Sequence edits in a nanobody designed against an FHA domain-containing protein

The target was an FHA domain-containing protein from Bacteroidales.

Target sequence: MKLLKIGSSSSSNIVLNSEFVSSHHAEILLLDSGEIILEDKNSTNGTFVGGKKITPNKEVTLNSAAF

Starting nanobody, numbered sequentially along the chain: EVQLVESGGGLVQPGGSLRLSCAASGRTSILAYMAWFRQAPGQEREFVAGIILSNGGTLYADSVRGRFTNSRDNSKNTLYLQMNSLRAEDTAVYYCAASIVDIVGVYNDRNLYLYWGQGTLVTVSS

Modelled complex:
């Protein structure tokens, strides 16, 4: 299990240098099973899956069905 | 997981053309963006061209716009980069990269990309 924090904050694991990115924008959780869980952390501009904005603060399991 | 394998690099004269391929395999259905980056000696990896997998939209660095064309073959999970009117400054190792997150305005940031190929060398020299 590995947590990747995504944001403009220098404390993020994935640091994105853009005015469109919140300091705590999103998180990716890589499970030992191979499952990938994405969560938008109530970012200003949102996080998208399949072209659609995902619900803030709600875990989304990435799979082949949406793409 | 996801594996990316580039091919098509080589030596070409200025004004010439090359076509790069990136074969994607594994759990490719989770990908949001695919892109080409390049790295010349002594430089950082820089964005060249990208494609938004949800809608097929293509994006280009200003230095290659009008000369390079990004495309894909969905049936083969393959991304192509057609490079025309090559110049000496295009000499670099070209990398295929892929991301799993779609966040507005950052497709050109190499930090977004979790999966990388090994690279293919393009040399433009007389």
């Amino acid at each position: 299990m590995k947590l990747l924090k995504i944001g403009s904050s220098s404390s993020s694991n994935i640091v994105l240098n853009s005015e469109f990115v919140s300091s705590h924008h999103a998180e990716i959780l890589l499970l030992d099973s191979g499952e990938i869980i994405l969560e938008d952390k109530n970012s200003t501009n949102g996080t998208f899956v399949g072209g659609k904005k995902i619900t803030p603060n709600k875990e989304v399991t990435l799979n082949s069905a949406a793409f | 997981e996801v594996q990316l394998v580039e091919s098509g690099g080589g030596l070409v004269q200025p004004g010439g053309s090359l076509r790069l391929s990136c074969a994607a395999s594994g759990r490719t259905s989770i990908l949001a963006y695919m892109a080409w980056f390049r790295q010349a000696p002594g430089q950082e990896r820089e964005f060249v061209a990208g494609i938004i997998l949800s809608n097929g939209g293509t994006l280009y660095a200003d230095s290659v716009r009008g000369r390079f064309t990004n495309s894909r073959d969905n049936s083969k999970n393959t991304l192509y980069l057609q490079m025309n009117s090559l110049r000496a400054e295009d000499t670099a190792v070209y990398y295929c990269a892929a991301s799993i997150v779609d966040i507005v305005g950052v497709y050109n940031d190499r930090n977004l990309y979790l999966y990388w190929g090994q690279g293919t060398l393009v040399t433009v020299s007389s």

All structures and binding effects were predicted computationally, and none was measured.

(1) With S54R/L114D installed, the nanobody was predicted to be a far inferior binder, and the starting design remained the current lead. Binder S54, in CDR2, had rested against target G50, while L114, in CDR3, had grazed target I14 and I28. The mutant could not be placed on the target with confidence. A bulky arginine against the G50 loop or a charge beside the hydrophobic isoleucines could have been responsible, but the edits were not separated.

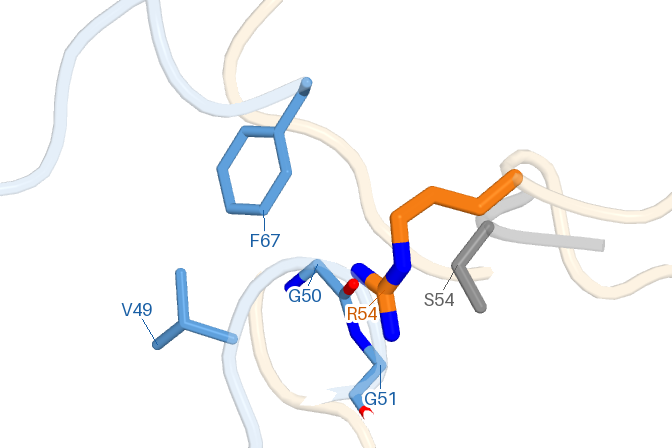
S54R, overlaid on the earlier design's pose near target V49, G50, G51 and F67, with the old side chain gray, the new one orange and target residues blue. Each close-up shows one of several predicted models, with close polar atoms joined by dashes; only those that persist from model to model count as bonds in the text.

(2) For the binder carrying G105R, predicted association with the target was on par with the current lead, and the edit was not kept. G105, in CDR3, had only brushed target S18 and F20. The arginine lay against F20, an aromatic residue suited to its long side chain, but binder V106 lost contact with target L16. The gain and loss may have offset each other.

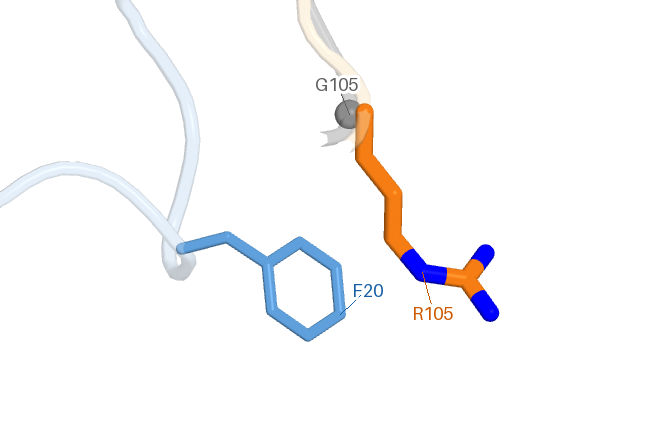
G105R beside target F20.

(3) Mutant I100V preserved predicted binding and was not adopted. I100, in CDR3, had spanned a hydrophobic patch formed by target I28, I36 and L62, whereas the shorter valine reached only L62. In CDR1, binder R27 settled against target G34 but lost its hydrogen bond to the target L62 backbone. Full coverage of the patch appeared unnecessary.

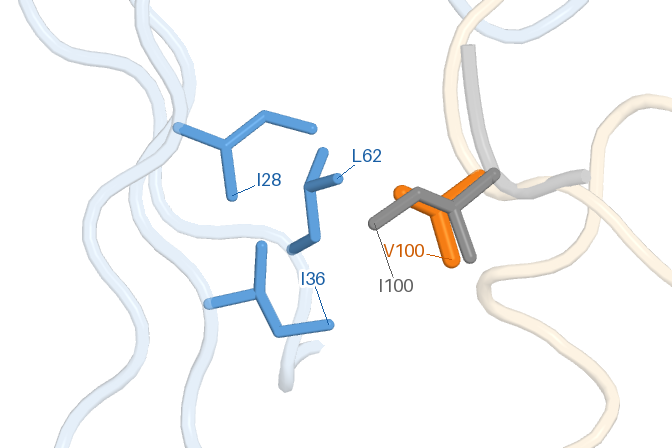
I100V with target I28, I36 and L62.

(4) The predicted effect of S54N was neutral, leaving the current lead unchanged. Asparagine sat against target G50 just as serine had and added no interaction. This CDR2 position evidently had room for a slightly larger polar residue.

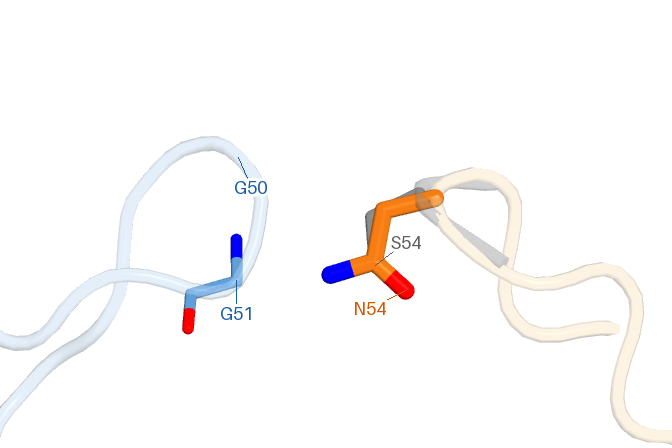
S54N near target G50 and G51.

(5) With V106T installed, the nanobody was predicted to be a superior binder and became the current lead. The threonine, in CDR3, retained valine's contact with target L16. Nearby, binder V104 came to rest on target F20, and the backbone of binder G105 formed a hydrogen bond to target S18. Threonine has nearly the shape of valine, and its hydroxyl made no hydrogen bond to the target, so the benefit may have come indirectly, from better seating of this stretch of CDR3.

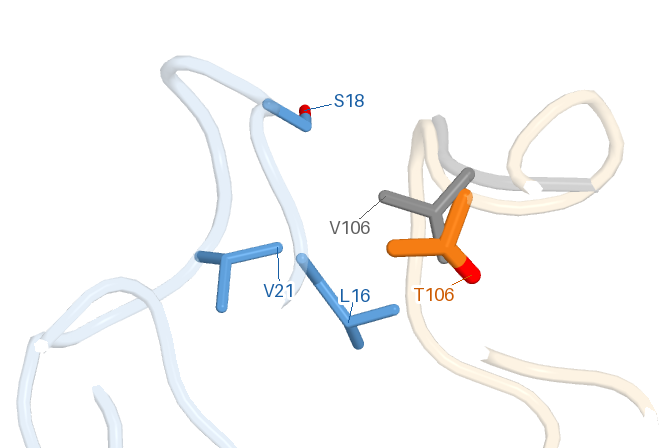
V106T with target L16, S18 and V21.

(6) For the binder carrying I100Y, predicted association was disfavored relative to the current lead, and the edit was discarded. Tyrosine kept isoleucine's contacts with target I36 and L62 but lost I28. Valine had also lost I28 without penalty, so the likelier cause was a large, rigid ring with a polar tip fitting poorly on this aliphatic patch.

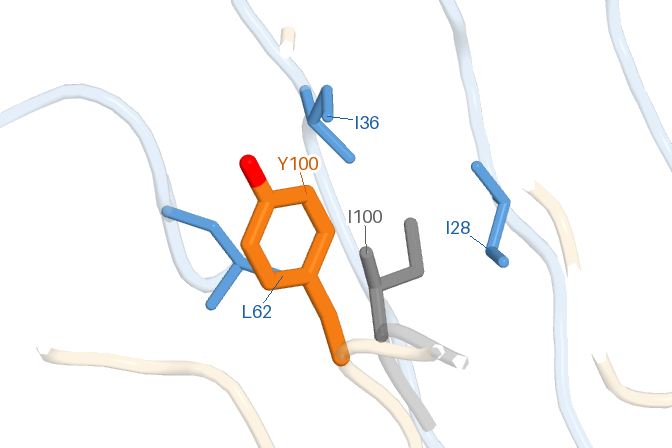
I100Y with target I28, I36 and L62.

(7) Mutant S29T left predicted binding about the same and was not carried forward. S29, in CDR1, had made only glancing contact with target N63, and threonine made no consistent contact at all. Binder V101 picked up a contact with target I6, to no evident benefit. Position 29 appeared peripheral to the interface.

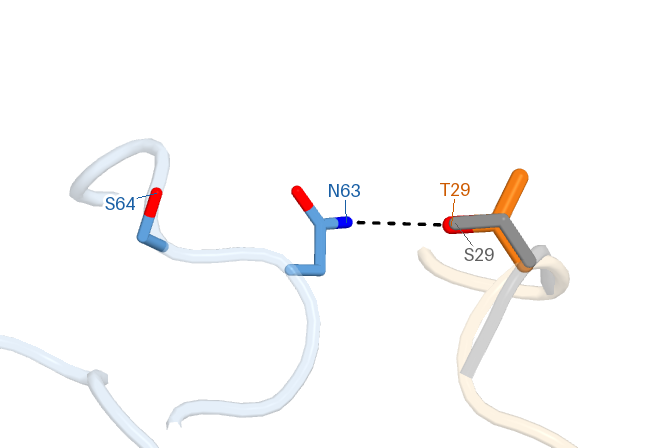
S29T near target N63 and S64.

(8) The predicted effect of R27Y/I100W was strongly unfavorable, and the current lead stood. Binder R27 had hydrogen-bonded to the backbone of target G34, whereas tyrosine found no lasting partner. Tryptophan at position 100 touched target I36 and L62 but not I28, which also lost its contact with binder V101. The result was consistent with a poor fit for aromatic rings at position 100, although the lost arginine could also have accounted for it.

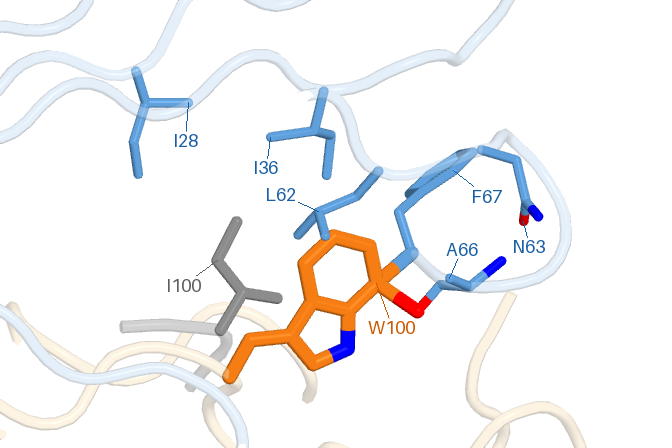
I100W with target I28, I36, L62, N63, A66 and F67.

(9) With G105R installed, now alongside T106, the nanobody was predicted to be an equivalent binder, and the edit was again set aside. Arginine once more lay against target F20, but binder V104 lost its own contact there, and the glycine's backbone hydrogen bond to target S18 disappeared. Binder V101 gained a contact with target I6. The arginine seemed to replace existing interactions rather than add to them.

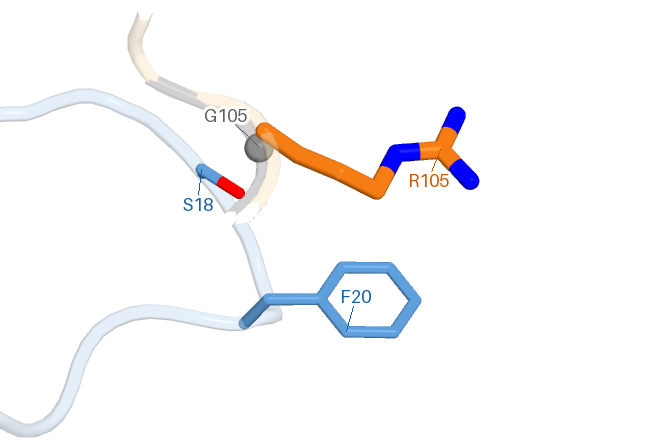
G105R with target S18 and F20.

(10) For the binder carrying D109S, predicted association matched that of the current lead, which was retained. D109, in CDR3, had leaned on target L16 and hydrogen-bonded to the backbone of target N17. Serine merely skimmed target V15 and L16, while binder V101 gained a contact with target I6. The aspartate's interactions thus appeared dispensable, at least when a small polar residue took its place.

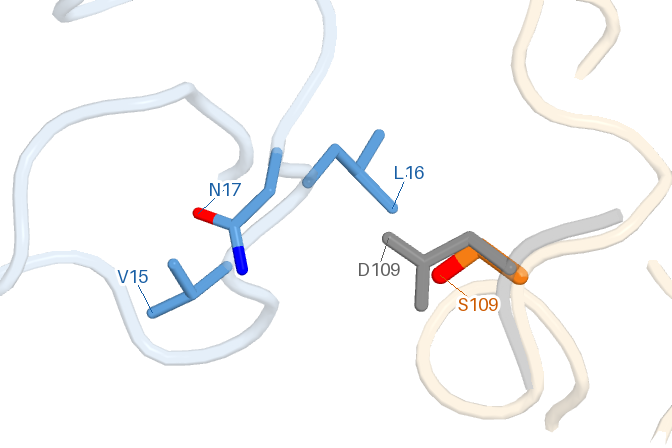
D109S with target V15, L16 and N17.

(11) Mutant D109E/L112A preserved predicted binding, and the pair was not adopted. The longer glutamate kept aspartate's interactions, made side-on contact with target N17 and extended its hydrogen bonding to the backbone of target S18. Shortening binder L112, also in CDR3, to alanine removed most of its contact with target L16. A polar gain may have balanced a hydrophobic loss, or both edits may have mattered little.

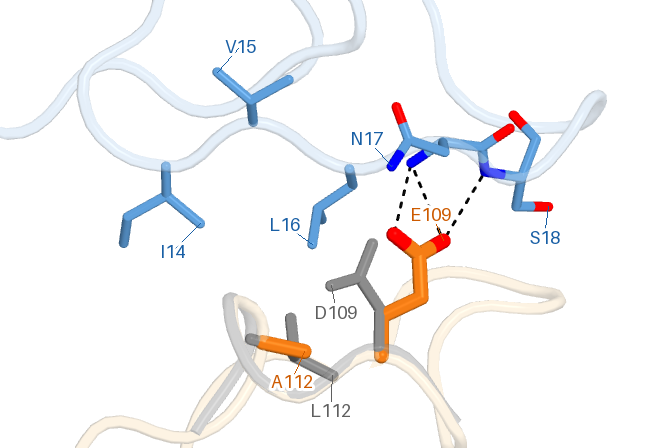
D109E/L112A with target I14, V15, L16, N17 and S18.

(12) The predicted effect of D102E was favorable, and this mutant, which also carried T106, became the current lead. Like aspartate, the CDR3 glutamate lay against target F48 and formed a backbone-to-backbone hydrogen bond with it. Its extra methylene also allowed a hydrogen bond to the backbone of target G51. Binder V101 exchanged its contact with target I28 for one with T47. Greater reach toward the G51 loop plausibly helped, although the new bond did not persist in all later models.

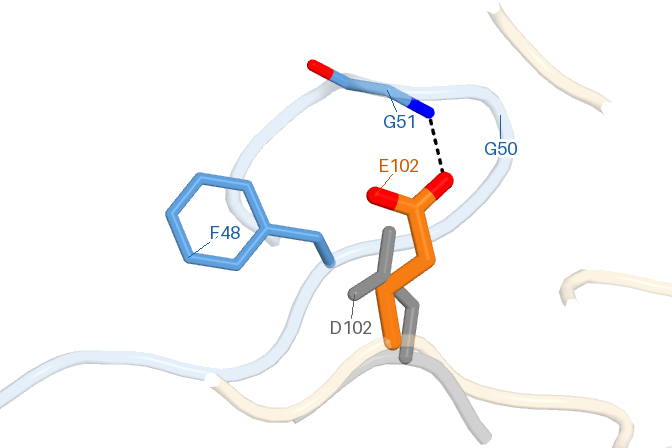
D102E with target F48, G50 and G51.

(13) With I100V installed in this new background, the nanobody was again predicted to be an equivalent binder, and isoleucine was retained. Isoleucine had contacted target I28 and L62 here, and valine kept only L62. The repeated result supported the view that a smaller branched aliphatic residue was sufficient at this position.

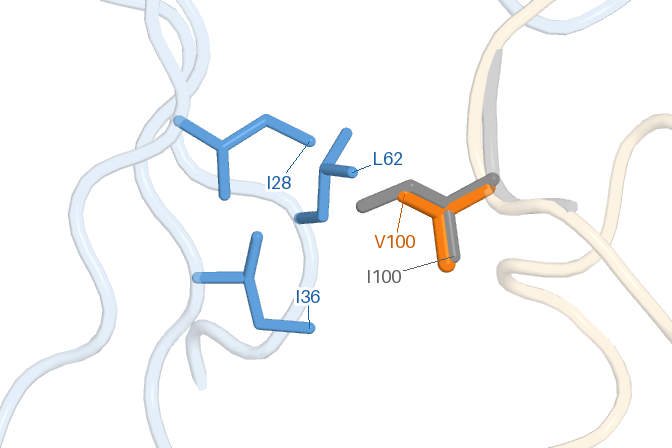
I100V with target I28, I36 and L62.

(14) For the binder carrying I30M/E102L, predicted association was strongly disfavored relative to the current lead, and both edits were dropped. Methionine, in CDR1, kept isoleucine's contact with target L62 and extended to I36, while binder I100 shifted from L62 to I36. Leucine at position 102 maintained the interactions with target F48 but, lacking a carboxylate, lost the hydrogen bond to G51. Binder S54 also parted from target G50. Crowding of the hydrophobic patch and loss of the acidic group were both possible causes.

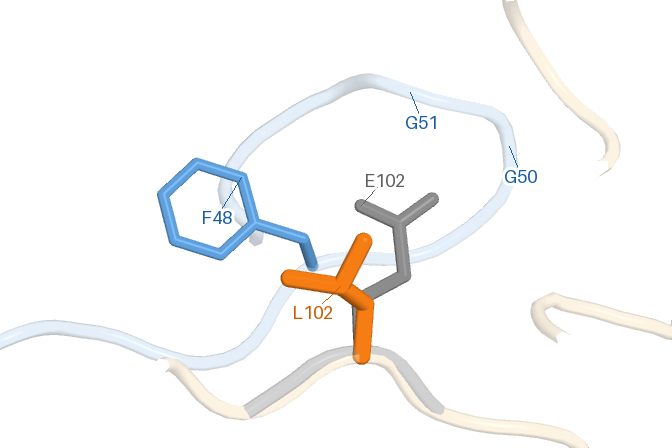
E102L with target F48, G50 and G51.

(15) Mutant V104R/D109E enhanced predicted binding and became the current lead, retaining E102 and T106. The CDR3 arginine kept valine's contact with target F20, and its backbone formed a hydrogen bond to target S18 as binder G105 lost its own. E109 again lay along target L16 and N17 and hydrogen-bonded to the N17 and S18 backbone, where aspartate had bonded only to N17. Both long side chains seemed suited to this partly polar loop, but neither edit was tested alone, so the gain could not be assigned.

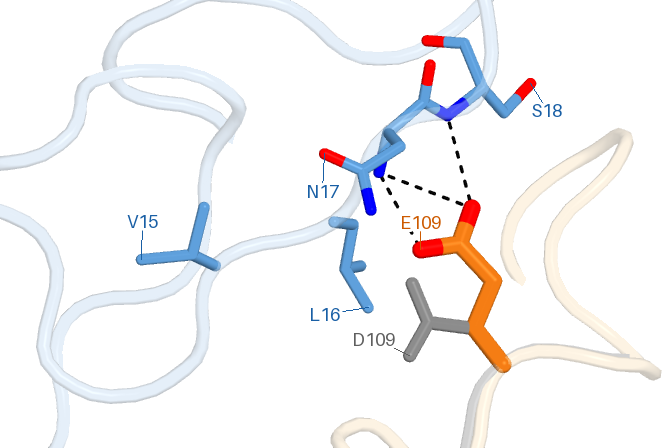
D109E with target V15, L16, N17 and S18.

(16) The predicted effect of E102I was unfavorable, and the edit was rejected. Isoleucine kept the backbone hydrogen bond with target F48 but lost glutamate's side-chain contact with that residue. Binder N111 also lost its hydrogen bond to the target V15 backbone. New interactions of binder G105 with target S18 and binder L112 with target I6 did not compensate. Together with the leucine-containing mutant, this suggested that position 102 was better served by a flexible acidic side chain than by a hydrophobic one.

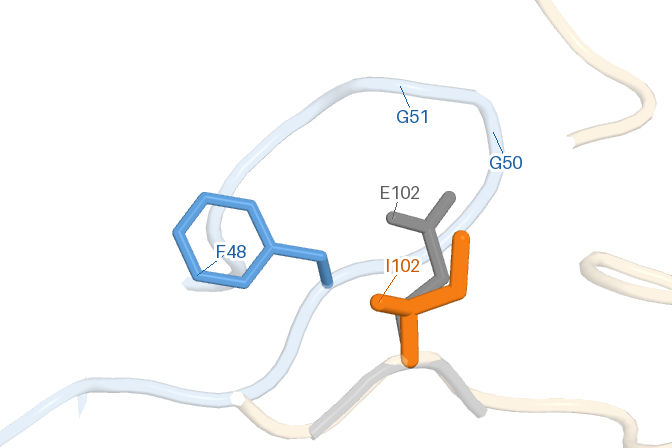
E102I with target F48, G50 and G51.

(17) With E109L installed, the nanobody was predicted to be an inferior binder, so glutamate was kept. Leucine still touched target L16 but lost the contact with N17 and could not hydrogen-bond to the N17 and S18 backbone. Binder R104 lost its bond to S18 as well. Elsewhere, binder S29 bonded to the target N63 backbone, and binder V101 moved from target T47 to I28. Because serine had been tolerated in an earlier background without such bonds, the penalty may also have reflected a nonpolar group sitting beside polar backbone atoms.

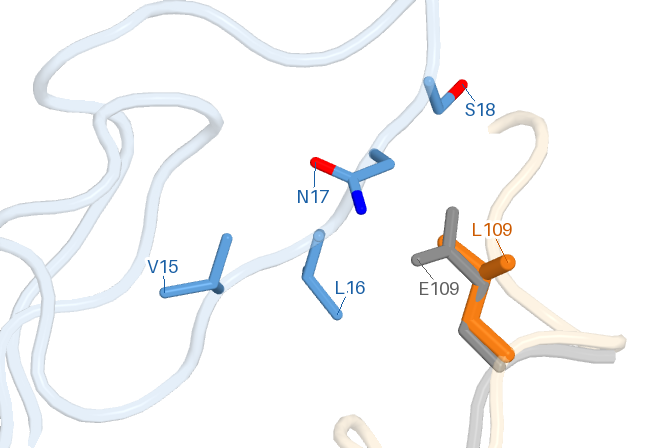
E109L with target V15, L16, N17 and S18.

(18) For the binder carrying L114P, predicted association was weaker than for the current lead, and the edit was not kept. L114 had only lightly touched target L4, I14 and I28, and proline made no sustained contact. So small a change in contacts did not readily explain the result. Proline may have distorted the base of CDR3, or the leucine may have helped shield the hydrophobic surface.

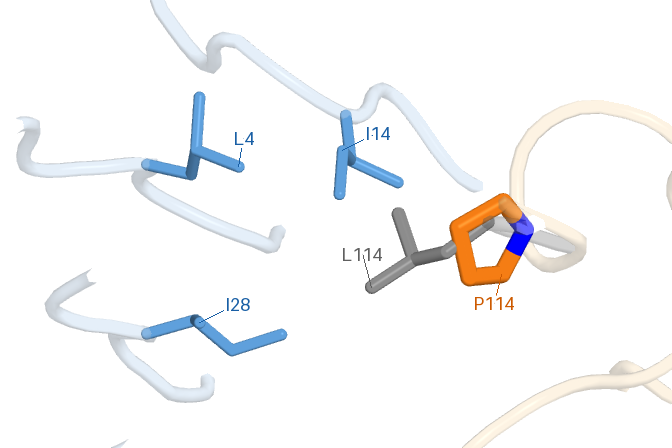
L114P near target L4, I14 and I28.

(19) Mutant I103Y greatly diminished predicted binding and was discarded. I103, in CDR3, had rested against target H25. Tyrosine kept that contact, reached target L16 and T47, and hydrogen-bonded to T47. These added interactions did not account for the outcome, and the ring may simply have been too large to fit without strain.

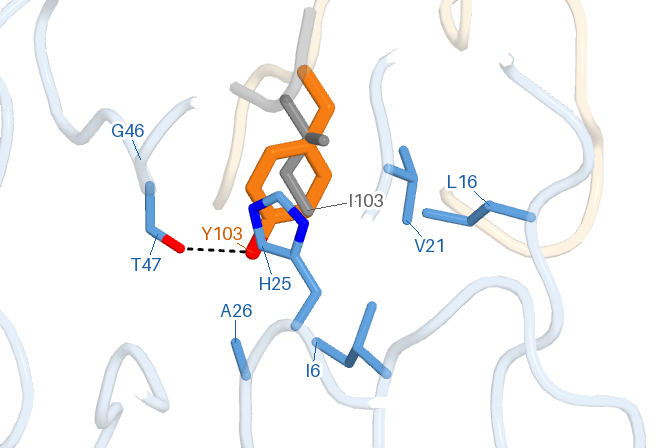
I103Y with target I6, L16, V21, H25, A26, G46 and T47.

The best design was that of mutant 15, carrying D102E/V104R/V106T/D109E, all in CDR3. It was predicted to bind far better than the starting nanobody, and its interface was modelled with confidence.

Final sequence: EVQLVESGGGLVQPGGSLRLSCAASGRTSILAYMAWFRQAPGQEREFVAGIILSNGGTLYADSVRGRFTNSRDNSKNTLYLQMNSLRAEDTAVYYCAASIVEIRGTYNERNLYLYWGQGTLVTVSS

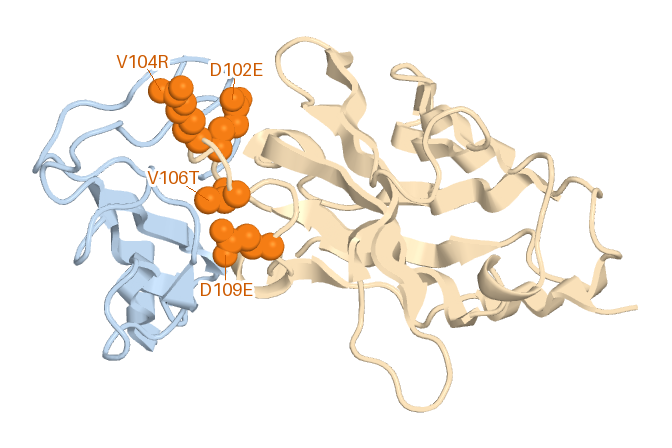
The final complex, with the target pale blue, the binder pale orange and the side chains that differ from the start shown as orange spheres.

Overall, the predictions favored a CDR3 that placed compact aliphatic side chains on the target's hydrophobic surface and polar groups along its loops. Binder position 100 suited isoleucine or valine against the target I28, I36 and L62 patch, with V101 on target L38 and T47 and I103 on target H25. Position 102 paired its backbone with target F48 and did best as glutamate. Threonine was preferred to valine at position 106, which shared target L16 with binder L112. Along target N17, S18 and F20, the favored combination was arginine at 104 and glutamate at 109, with binder N111 bonding to the nearby target V15 backbone. Outside CDR3, R27 bonded to the target G34 and L62 backbone, I30 touched L62, and serine or asparagine at 54 fitted against target G50.

The predictions disfavored aromatic rings at binder positions 100 and 103, hydrophobic replacements at 102 and 109, and proline at 114. S54R, L114D, R27Y and I30M appeared only in strongly unfavorable pairs and so warranted caution, without being individually implicated.